# Nanobody variants against a Streptomyces helix-hairpin-helix protein

The target is a helix-hairpin-helix domain-containing protein from Streptomyces, possibly a single domain of it. The binder is a 120-residue nanobody.

Target sequence: MPTPTAEELLASVSGLSPNQAQQIADHIDQCRDLLTAGTGMDTVQQHLKDQGVPIIRAILITTRLIGDHPSKLRAAREIVECSPARTPDTAPSRPKHPAP

Starting nanobody: QVQLVESGGGMVQPGGSLRLSCAASGFTFSNYFMSWVRRAPGKGPEWVSTIMPDFGLTDYADSVKGRFTISRDNAKNTLYLQMNSLKPEDTALYYCAKEGGTVSSGPDYWGQGTQVTVSS

Here is the predicted structure of the unmutated complex.
């Protein structure tokens, strides 16, 4: 039987098998425990990288950690892609392309 | 070379619906976040919606939530925007945008846009 977190993922995220949803749920629960222990989001992202979680999956996981946020996907993407775990050297950000 | 070609715009009355399409070529479409951005007359660009390459996760500006639906068909290299319950405030040139493949730097390519005009 899937855990409550895995059941929520199966209900809200397309393309997941029950086994995949449970694996992602386990990572979400681990990251929630880290945050409850007072570590911080940088530690969470390092944990996910150390576990071999690819960036796209880390973004999904992070959407479940930051709660009901306006622009939730954009916020999660910034957290993951800009974390020290994923950008260990501080390379200059390139300018965004202007909109037409 | 990246190409994005928007279509499906037009004139509609308030409360109407339109479906925008964006044909993509010159890159591996299924690897990238895709977005819609709009530019109303005399205004700067406004982000409308973004969709992940995987998992069907989407995000919307507050002004369009519940009315607009972004989707993609990776087999057809096509991005869509279903726009329902249109308001005069939705009048704009709508651009399909390819996001960069790394760090959140925003769109790196977009097309020439398709015009949406909502007036009574």
């Amino acid at each position: 039987m899937p855990t409550p977190t895995a059941e929520e993922l199966l209900a809200s995220v397309s393309g997941l098998s029950p086994n995949q949803a449970q694996q992602i749920a386990d990572h979400i629960d681990q990251c929630r425990d880290l945050l409850t222990a007072g570590t911080g989001m940088d530690t969470v992202q390092q944990h996910l990288k150390d576990q071999g979680v690819p960036i796209i999956r880390a973004i999904l996981i992070t959407t479940r950690l930051i709660g009901d946020h306006p622009s939730k996907l954009r916020a999660a993407r910034e957290i993951v892609e800009c974390s020290p775990a994923r950008t260990p050297d501080t390379a200059p950000s390139r300018p965004k392309h202007p909109a037409p | 070379q990246v190409q994005l070609v928007e279509s499906g715009g037009g004139m509609v009355q308030p409360g109407g619906s339109l479906r925008l399409s964006c044909a993509a070529s010159g890159f591996t479409f299924s690897n990238y976040f895709m977005s819609w951005v709009r530019r109303a007359p005399g205004k700067g660009p406004e982000w409308v919606s973004t969709i992940m390459p995987d998992f069907g996760l989407t995000d919307y500006a507050d002004s369009v939530k519940g009315r607009f639906t972004i989707s993609r068909d990776n087999a057809k290299n096509t991005l869509y925007l279903q726009m329902n319950s249109l308001k005069p405030e939705d009048t704009a040139l709508y651009y399909c945008a390819k996001e960069g493949g790394t760090v959140s730097s925003g769109p790196d390519y977009w097309g020439q846009g398709t015009q949406v005009t909502v007036s009574s």

The site combines a hydrophobic patch (target V13, L16, I56, I59, L60 and L73) with a charged helical face (target R74, R77, E78 and E81). The starting nanobody meets it through all three CDR loops, while framework residues and part of CDR3 touch the target's C-terminal tail. Numbering is sequential along each chain and follows no antibody scheme.

All structures and binding outcomes here are computed, and none is measured. Each step is compared with the baseline, the best design up to that point.

## CDR3 and the aromatic contacts

Step 1 makes S104->P in CDR3, and the variant's predicted binding underperforms the baseline. The backbone of S104 forms a hydrogen bond with target E81, whereas the proline variant cannot be placed reliably. Proline restricts the backbone and lacks an amide hydrogen, so it may distort the loop beside this helix.

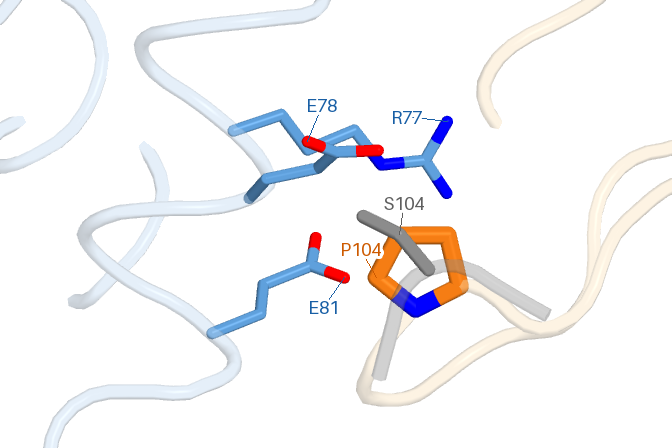
S104->P overlaid on the earlier pose, with the old side chain in gray, the new one in orange, and target R77, E78 and E81 in blue. Dashes in these pictures mark polar contacts in a single prediction; the discussion ignores those that don't recur across predictions.

Step 2 pairs F55->Q in CDR2 with G100->D in CDR3, and the modelled interaction loses strength. F55 lies against target V13, L16, I56 and L60, and the G100 backbone bonds to target R77. The variant's pose is uncertain. Lost hydrophobic cover or a less flexible CDR3 could be responsible.

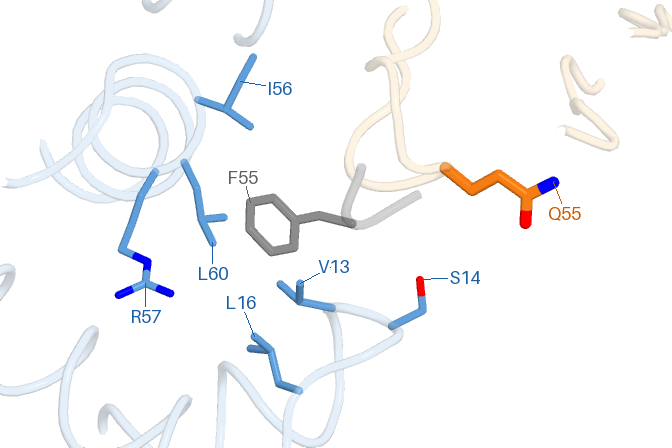
F55->Q overlaid on the earlier pose, near target V13, L16, I56 and L60.

Step 3, F33->W in CDR1 with D108->H in CDR3, is a predicted setback. F33 nestles among target I56, I59, L73 and R77, while D108 touches target H97. No dependable complex emerges. The larger ring may crowd the space between the helices, but the two mutations cannot be separated.

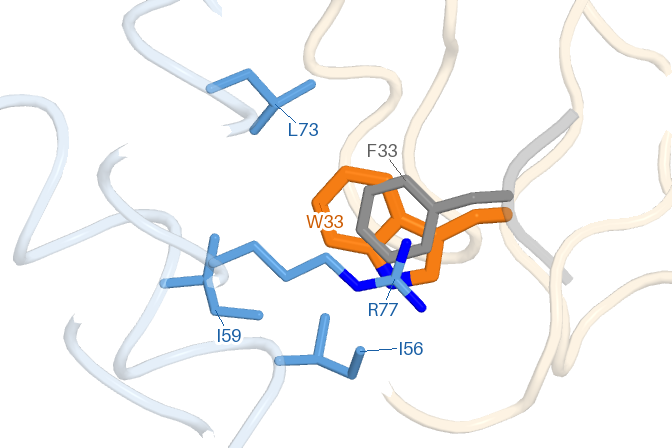
F33->W with target I56, I59, L73 and R77.

In step 4, the F55->T and D108->W variant is predicted to bind about as well as the baseline. T55 keeps only target V13 among the ring's partners, W108 rests on target P95 instead of H97, and the pose shifts. The new arrangement may offset the lost packing. The starting design remains the baseline.

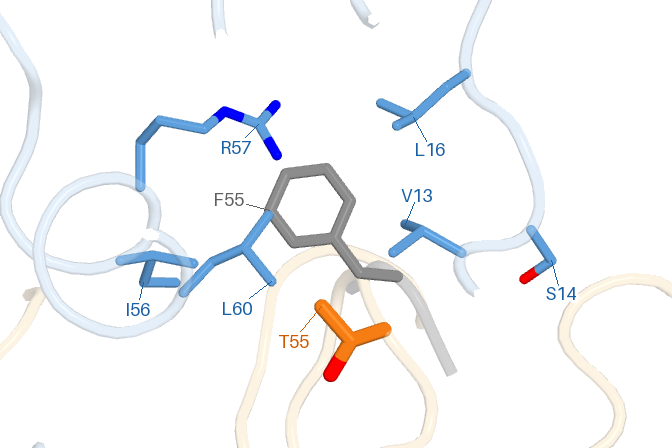
F55->T with target V13, S14, L16, I56 and L60.

## The CDR2 strand and the charged helix

Step 5 introduces L57->S in CDR2 and P107->N in CDR3, and with both present the binder's hold is expected to loosen. L57 leans on target L60, while P107 only grazes target H97. The variant has no well-defined placement. Serine probably covers the hydrophobic surface poorly, though removing proline could also reshape CDR3.

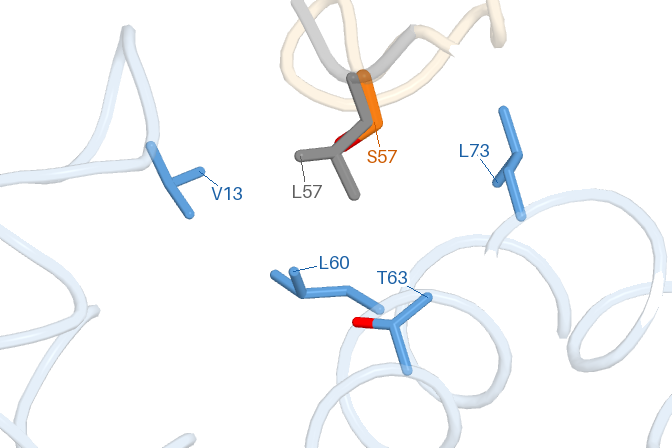
L57->S overlaid on the earlier pose, near target V13, L60, T63 and L73.

Step 6 combines D59->Q in CDR2 with S104->P, and predicted binding falls short of the baseline. D59 sits against target S71 and L73 and hydrogen-bonds to the backbone of target K72 and L73. The new contacts are unresolved. Since the proline is already unfavorable alone, this step says little about glutamine.

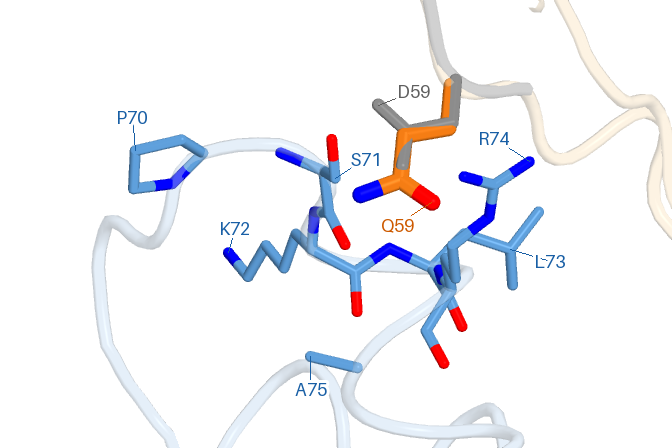
D59->Q overlaid on the earlier pose, near target S71, K72, L73 and R74.

Step 7 makes S104->K and S105->E in CDR3, and the modelled interaction gains strength. K104 contacts target C82 in place of serine's backbone bond to target E81. S105 brushes target K96, whereas E105 has no consistent partner. The salt bridge from binder E99 to target R77 is lost.

Lysine's length and positive charge may suit the acidic surface around target E78 and E81, but neither mutation is tested alone. Both enter the baseline.

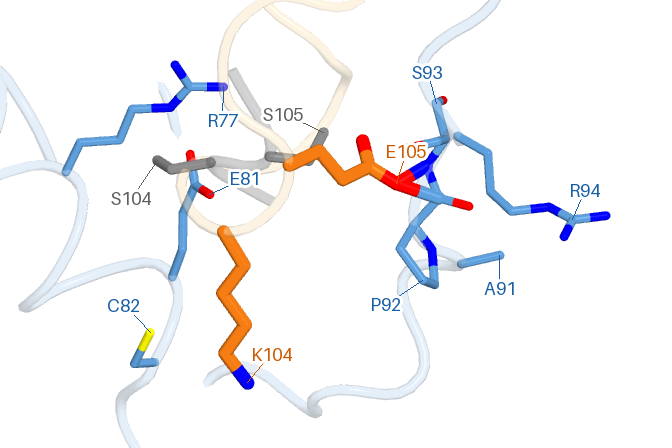
S104->K and S105->E with target R77, E81, C82 and residues A91 to R94.

## Around target L73

Step 8, P53->W with D59->N in CDR2, is a large predicted setback. In the baseline, P53 touches target I56, and D59 bonds to the backbone of target K72, L73 and R74. The variant finds no convincing pose. Tryptophan adds bulk and asparagine removes a charge, and either could disturb the fit.

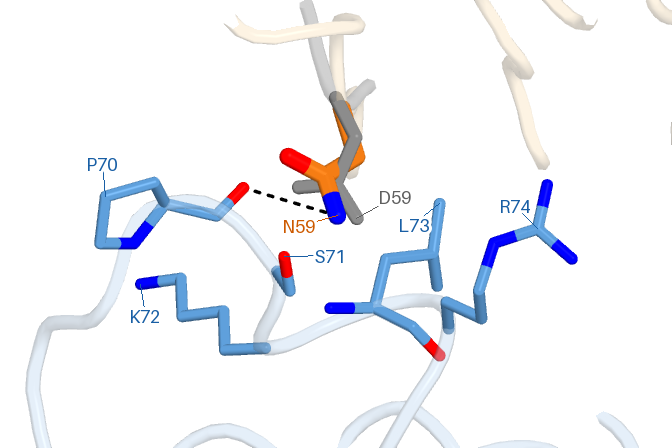
D59->N with target P70, S71, K72, L73 and R74.

In step 9, D59->L alone gives a far weaker predicted binder, with no reliable placement. Aspartate sits at the start of a target helix, where exposed backbone amides favor a negatively charged hydrogen-bond acceptor. Leucine is similar in size but cannot accept these bonds, which suggests that the carboxylate is what matters.

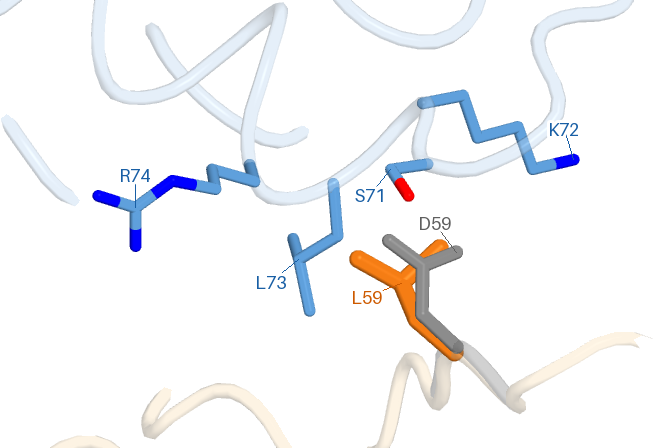
D59->L overlaid on the earlier pose, near target S71, K72, L73 and R74.

Step 10 places T50->M and L57->W in CDR2, and the binder's hold is expected to loosen. M50 turns a glancing touch on target L73 into packing. W57 retains leucine's current partners, target V13, L60, T63 and L73, and adds target R64. Binder M52, however, loses target I59. The added bulk may push neighboring side chains out of place, so a wider contact need not be a better one.

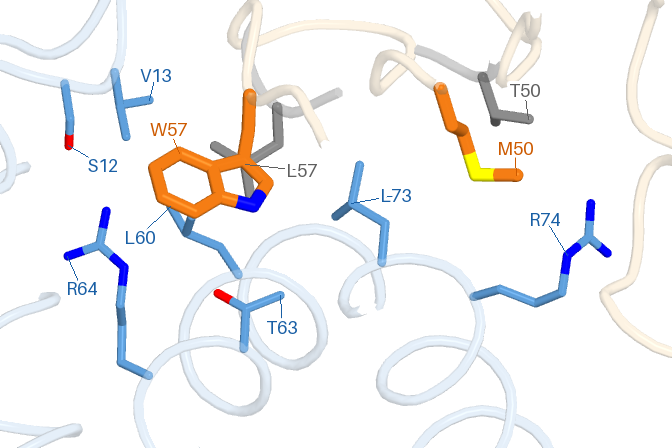
L57->W and T50->M with target V13, L60, T63, R64 and L73.

Step 11 joins D59->W to T102->Y in CDR3, and predicted binding falls far below the baseline. T102 only skims target R77 and E81, and the variant's position is uncertain. Tryptophan cannot reproduce aspartate's bonds to the target backbone, a plausible cause given step 9, although the tyrosine may contribute.

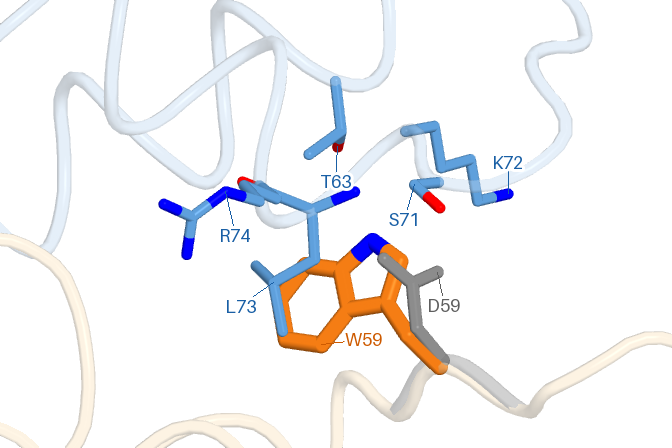
D59->W overlaid on the earlier pose, near target T63, S71, K72, L73 and R74.

## The hydrophobic patch and its neighbors

Step 12 makes F55->Y, and the modelled interaction strengthens. Tyrosine keeps the packing against target V13, L16, I56 and L60, along with the backbone hydrogen bonds to target S14. These unchanged contacts do not explain the gain, though a hydroxyl may suit a partly exposed ring. Y55 is carried forward.

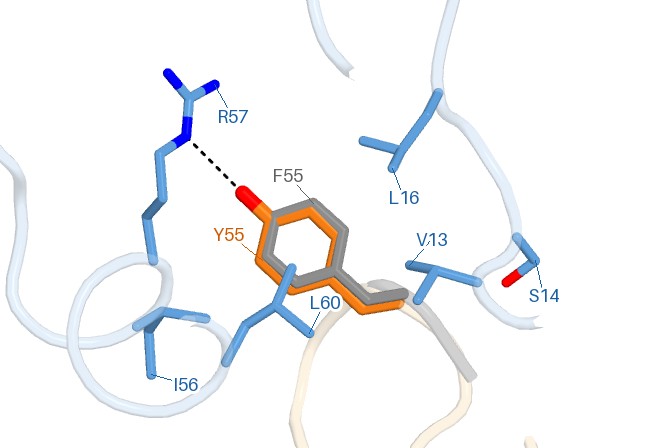
F55->Y with target V13, S14, L16, I56, R57 and L60.

Step 13, Y55->E with V103->Y in CDR3, is a major predicted setback. V103 fits against target R74, R77, E78 and E81, and its backbone bonds to that last glutamate. No trustworthy pose remains. E55 would bring charge to the hydrophobic patch and Y103 may be too large for the helix face, but their shares are unknown.

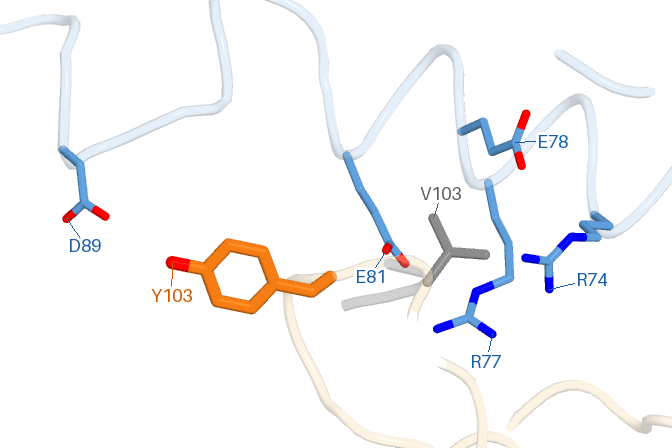
V103->Y overlaid on the earlier pose, near target R74, R77, E78 and E81.

In step 14, the variant with M52->A and T58->A in CDR2 is a stronger predicted binder than the baseline. M52 contacts target I56, I59 and L73, of which alanine keeps only L73. Binder position 58 just grazes that same leucine before and after. Elsewhere, Y55 now reaches target R57, while binder L57 loses target V13 and T63.

A smaller residue at 52 may let CDR2 settle differently, although the mutation at 58 could also play a part. Both join the baseline.

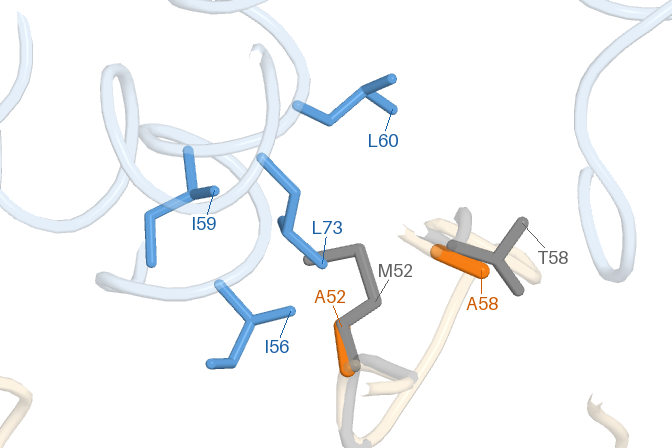
M52->A and T58->A with target I56, I59, L60 and L73.

Step 15 introduces F33->W and Y55->H, and the binder's hold is expected to loosen sharply. W33 keeps the partners of F33. H55 touches target V13 and bonds to target S14, but gives up tyrosine's packing against target L16, I56, R57 and L60 and its hydrogen bond to that arginine. Binder A52 also loses target L73, and D59 loses target S71 and R74. The disruption thus spans CDR2 and could stem from either ring.

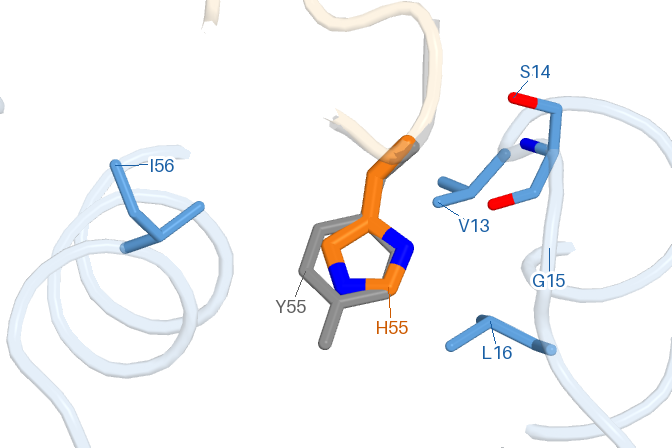
Y55->H with the old binder overlaid on the new pose, near target V13, S14, L16 and I56.

Step 16 makes F33->V alone, and predicted binding greatly underperforms the baseline. Valine keeps target R77 but no longer reaches target I56, I59 or L73. Binder D54 picks up target I56, and Y55 loses its packing against target R57. The short side chain appears unable to bridge the two helices as the phenyl ring does.

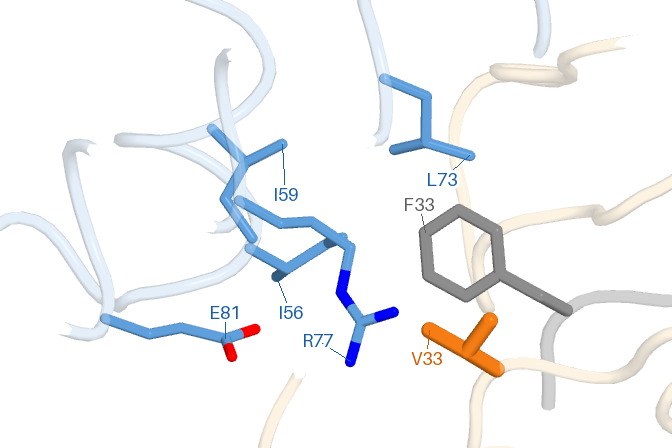
F33->V with target I56, I59, L73, R77 and E81.

Step 17 pairs A52->D with Y55->R, and the modelled interaction loses much of its strength. The variant cannot be positioned with confidence. Aspartate would put a charge beside target L73, and arginine would put another on the hydrophobic patch near the like-charged target R57. Either could be costly.

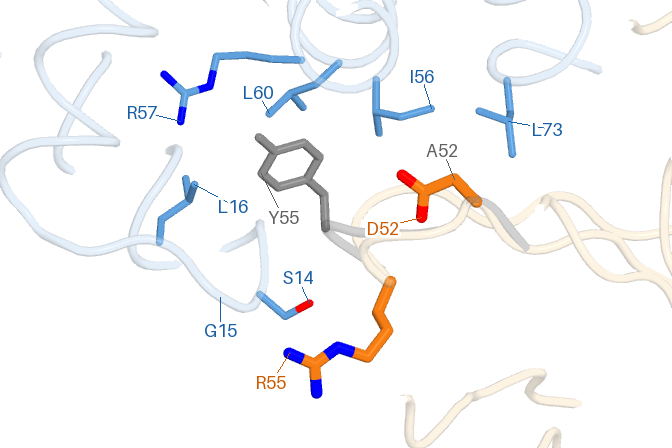
Y55->R and A52->D overlaid on the earlier pose, near target L16, I56, R57, L60 and L73.

Step 18, Y55->R with G56->A in CDR2, is a large predicted setback. G56 lightly touches target S14, and the variant's contacts are again unresolved. The arginine shared with step 17 makes loss of the tyrosine a likely factor, but alanine may also strain the turn.

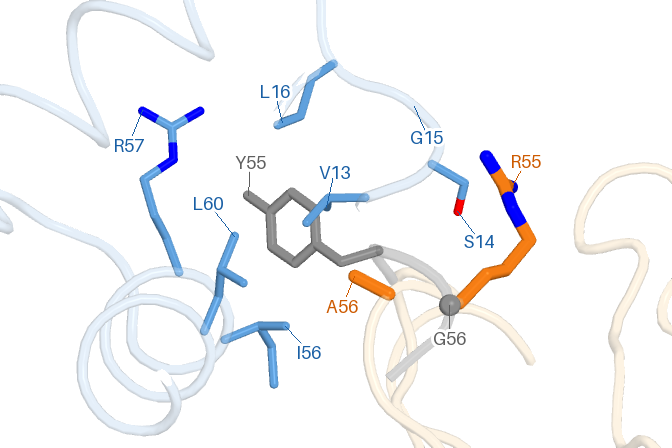
Y55->R and G56->A overlaid on the earlier pose, near target V13, S14, I56, R57 and L60.

## The whole interface

The best design is the step 14 variant, which carries M52->A, F55->Y, T58->A, S104->K and S105->E. Its predicted binding is far better than that of the start. The interface is modelled with confidence and no longer includes the target's tail.

Final nanobody: QVQLVESGGGMVQPGGSLRLSCAASGFTFSNYFMSWVRRAPGKGPEWVSTIAPDYGLADYADSVKGRFTISRDNAKNTLYLQMNSLKPEDTALYYCAKEGGTVKEGPDYWGQGTQVTVSS

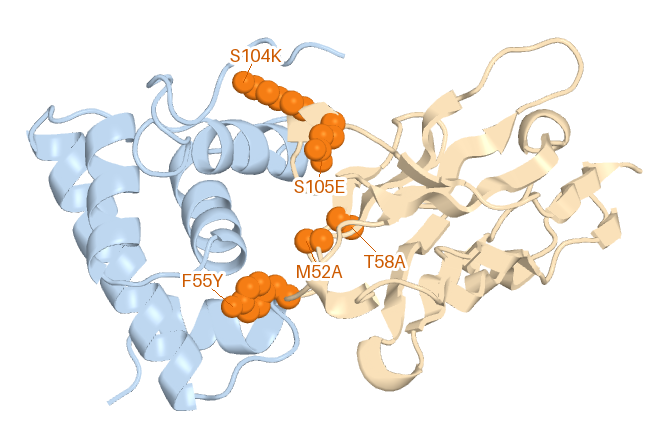
The final complex, with the target in pale blue, the binder in pale orange and side chains that differ from the start as orange spheres.

The predictions favor phenylalanine at binder position 33, spanning target I56, I59, L73 and R77, and aspartate at 59, accepting backbone hydrogen bonds around target L73. At binder position 55 they favor tyrosine, which covers the hydrophobic patch and bonds to target S14 and R57. A single mutation supports each of these preferences.

Paired mutations give more tentative support to a small side chain at binder position 52, to compact hydrophobic residues at 53, 57 and 103, and to lysine at 104 beside glutamate at 105. The predictions disfavor proline at 104, valine at 33 and loss of the aspartate at 59. Variants with a charge at 55, tryptophan at 33 or extra bulk at 50 and 57 also rank lower.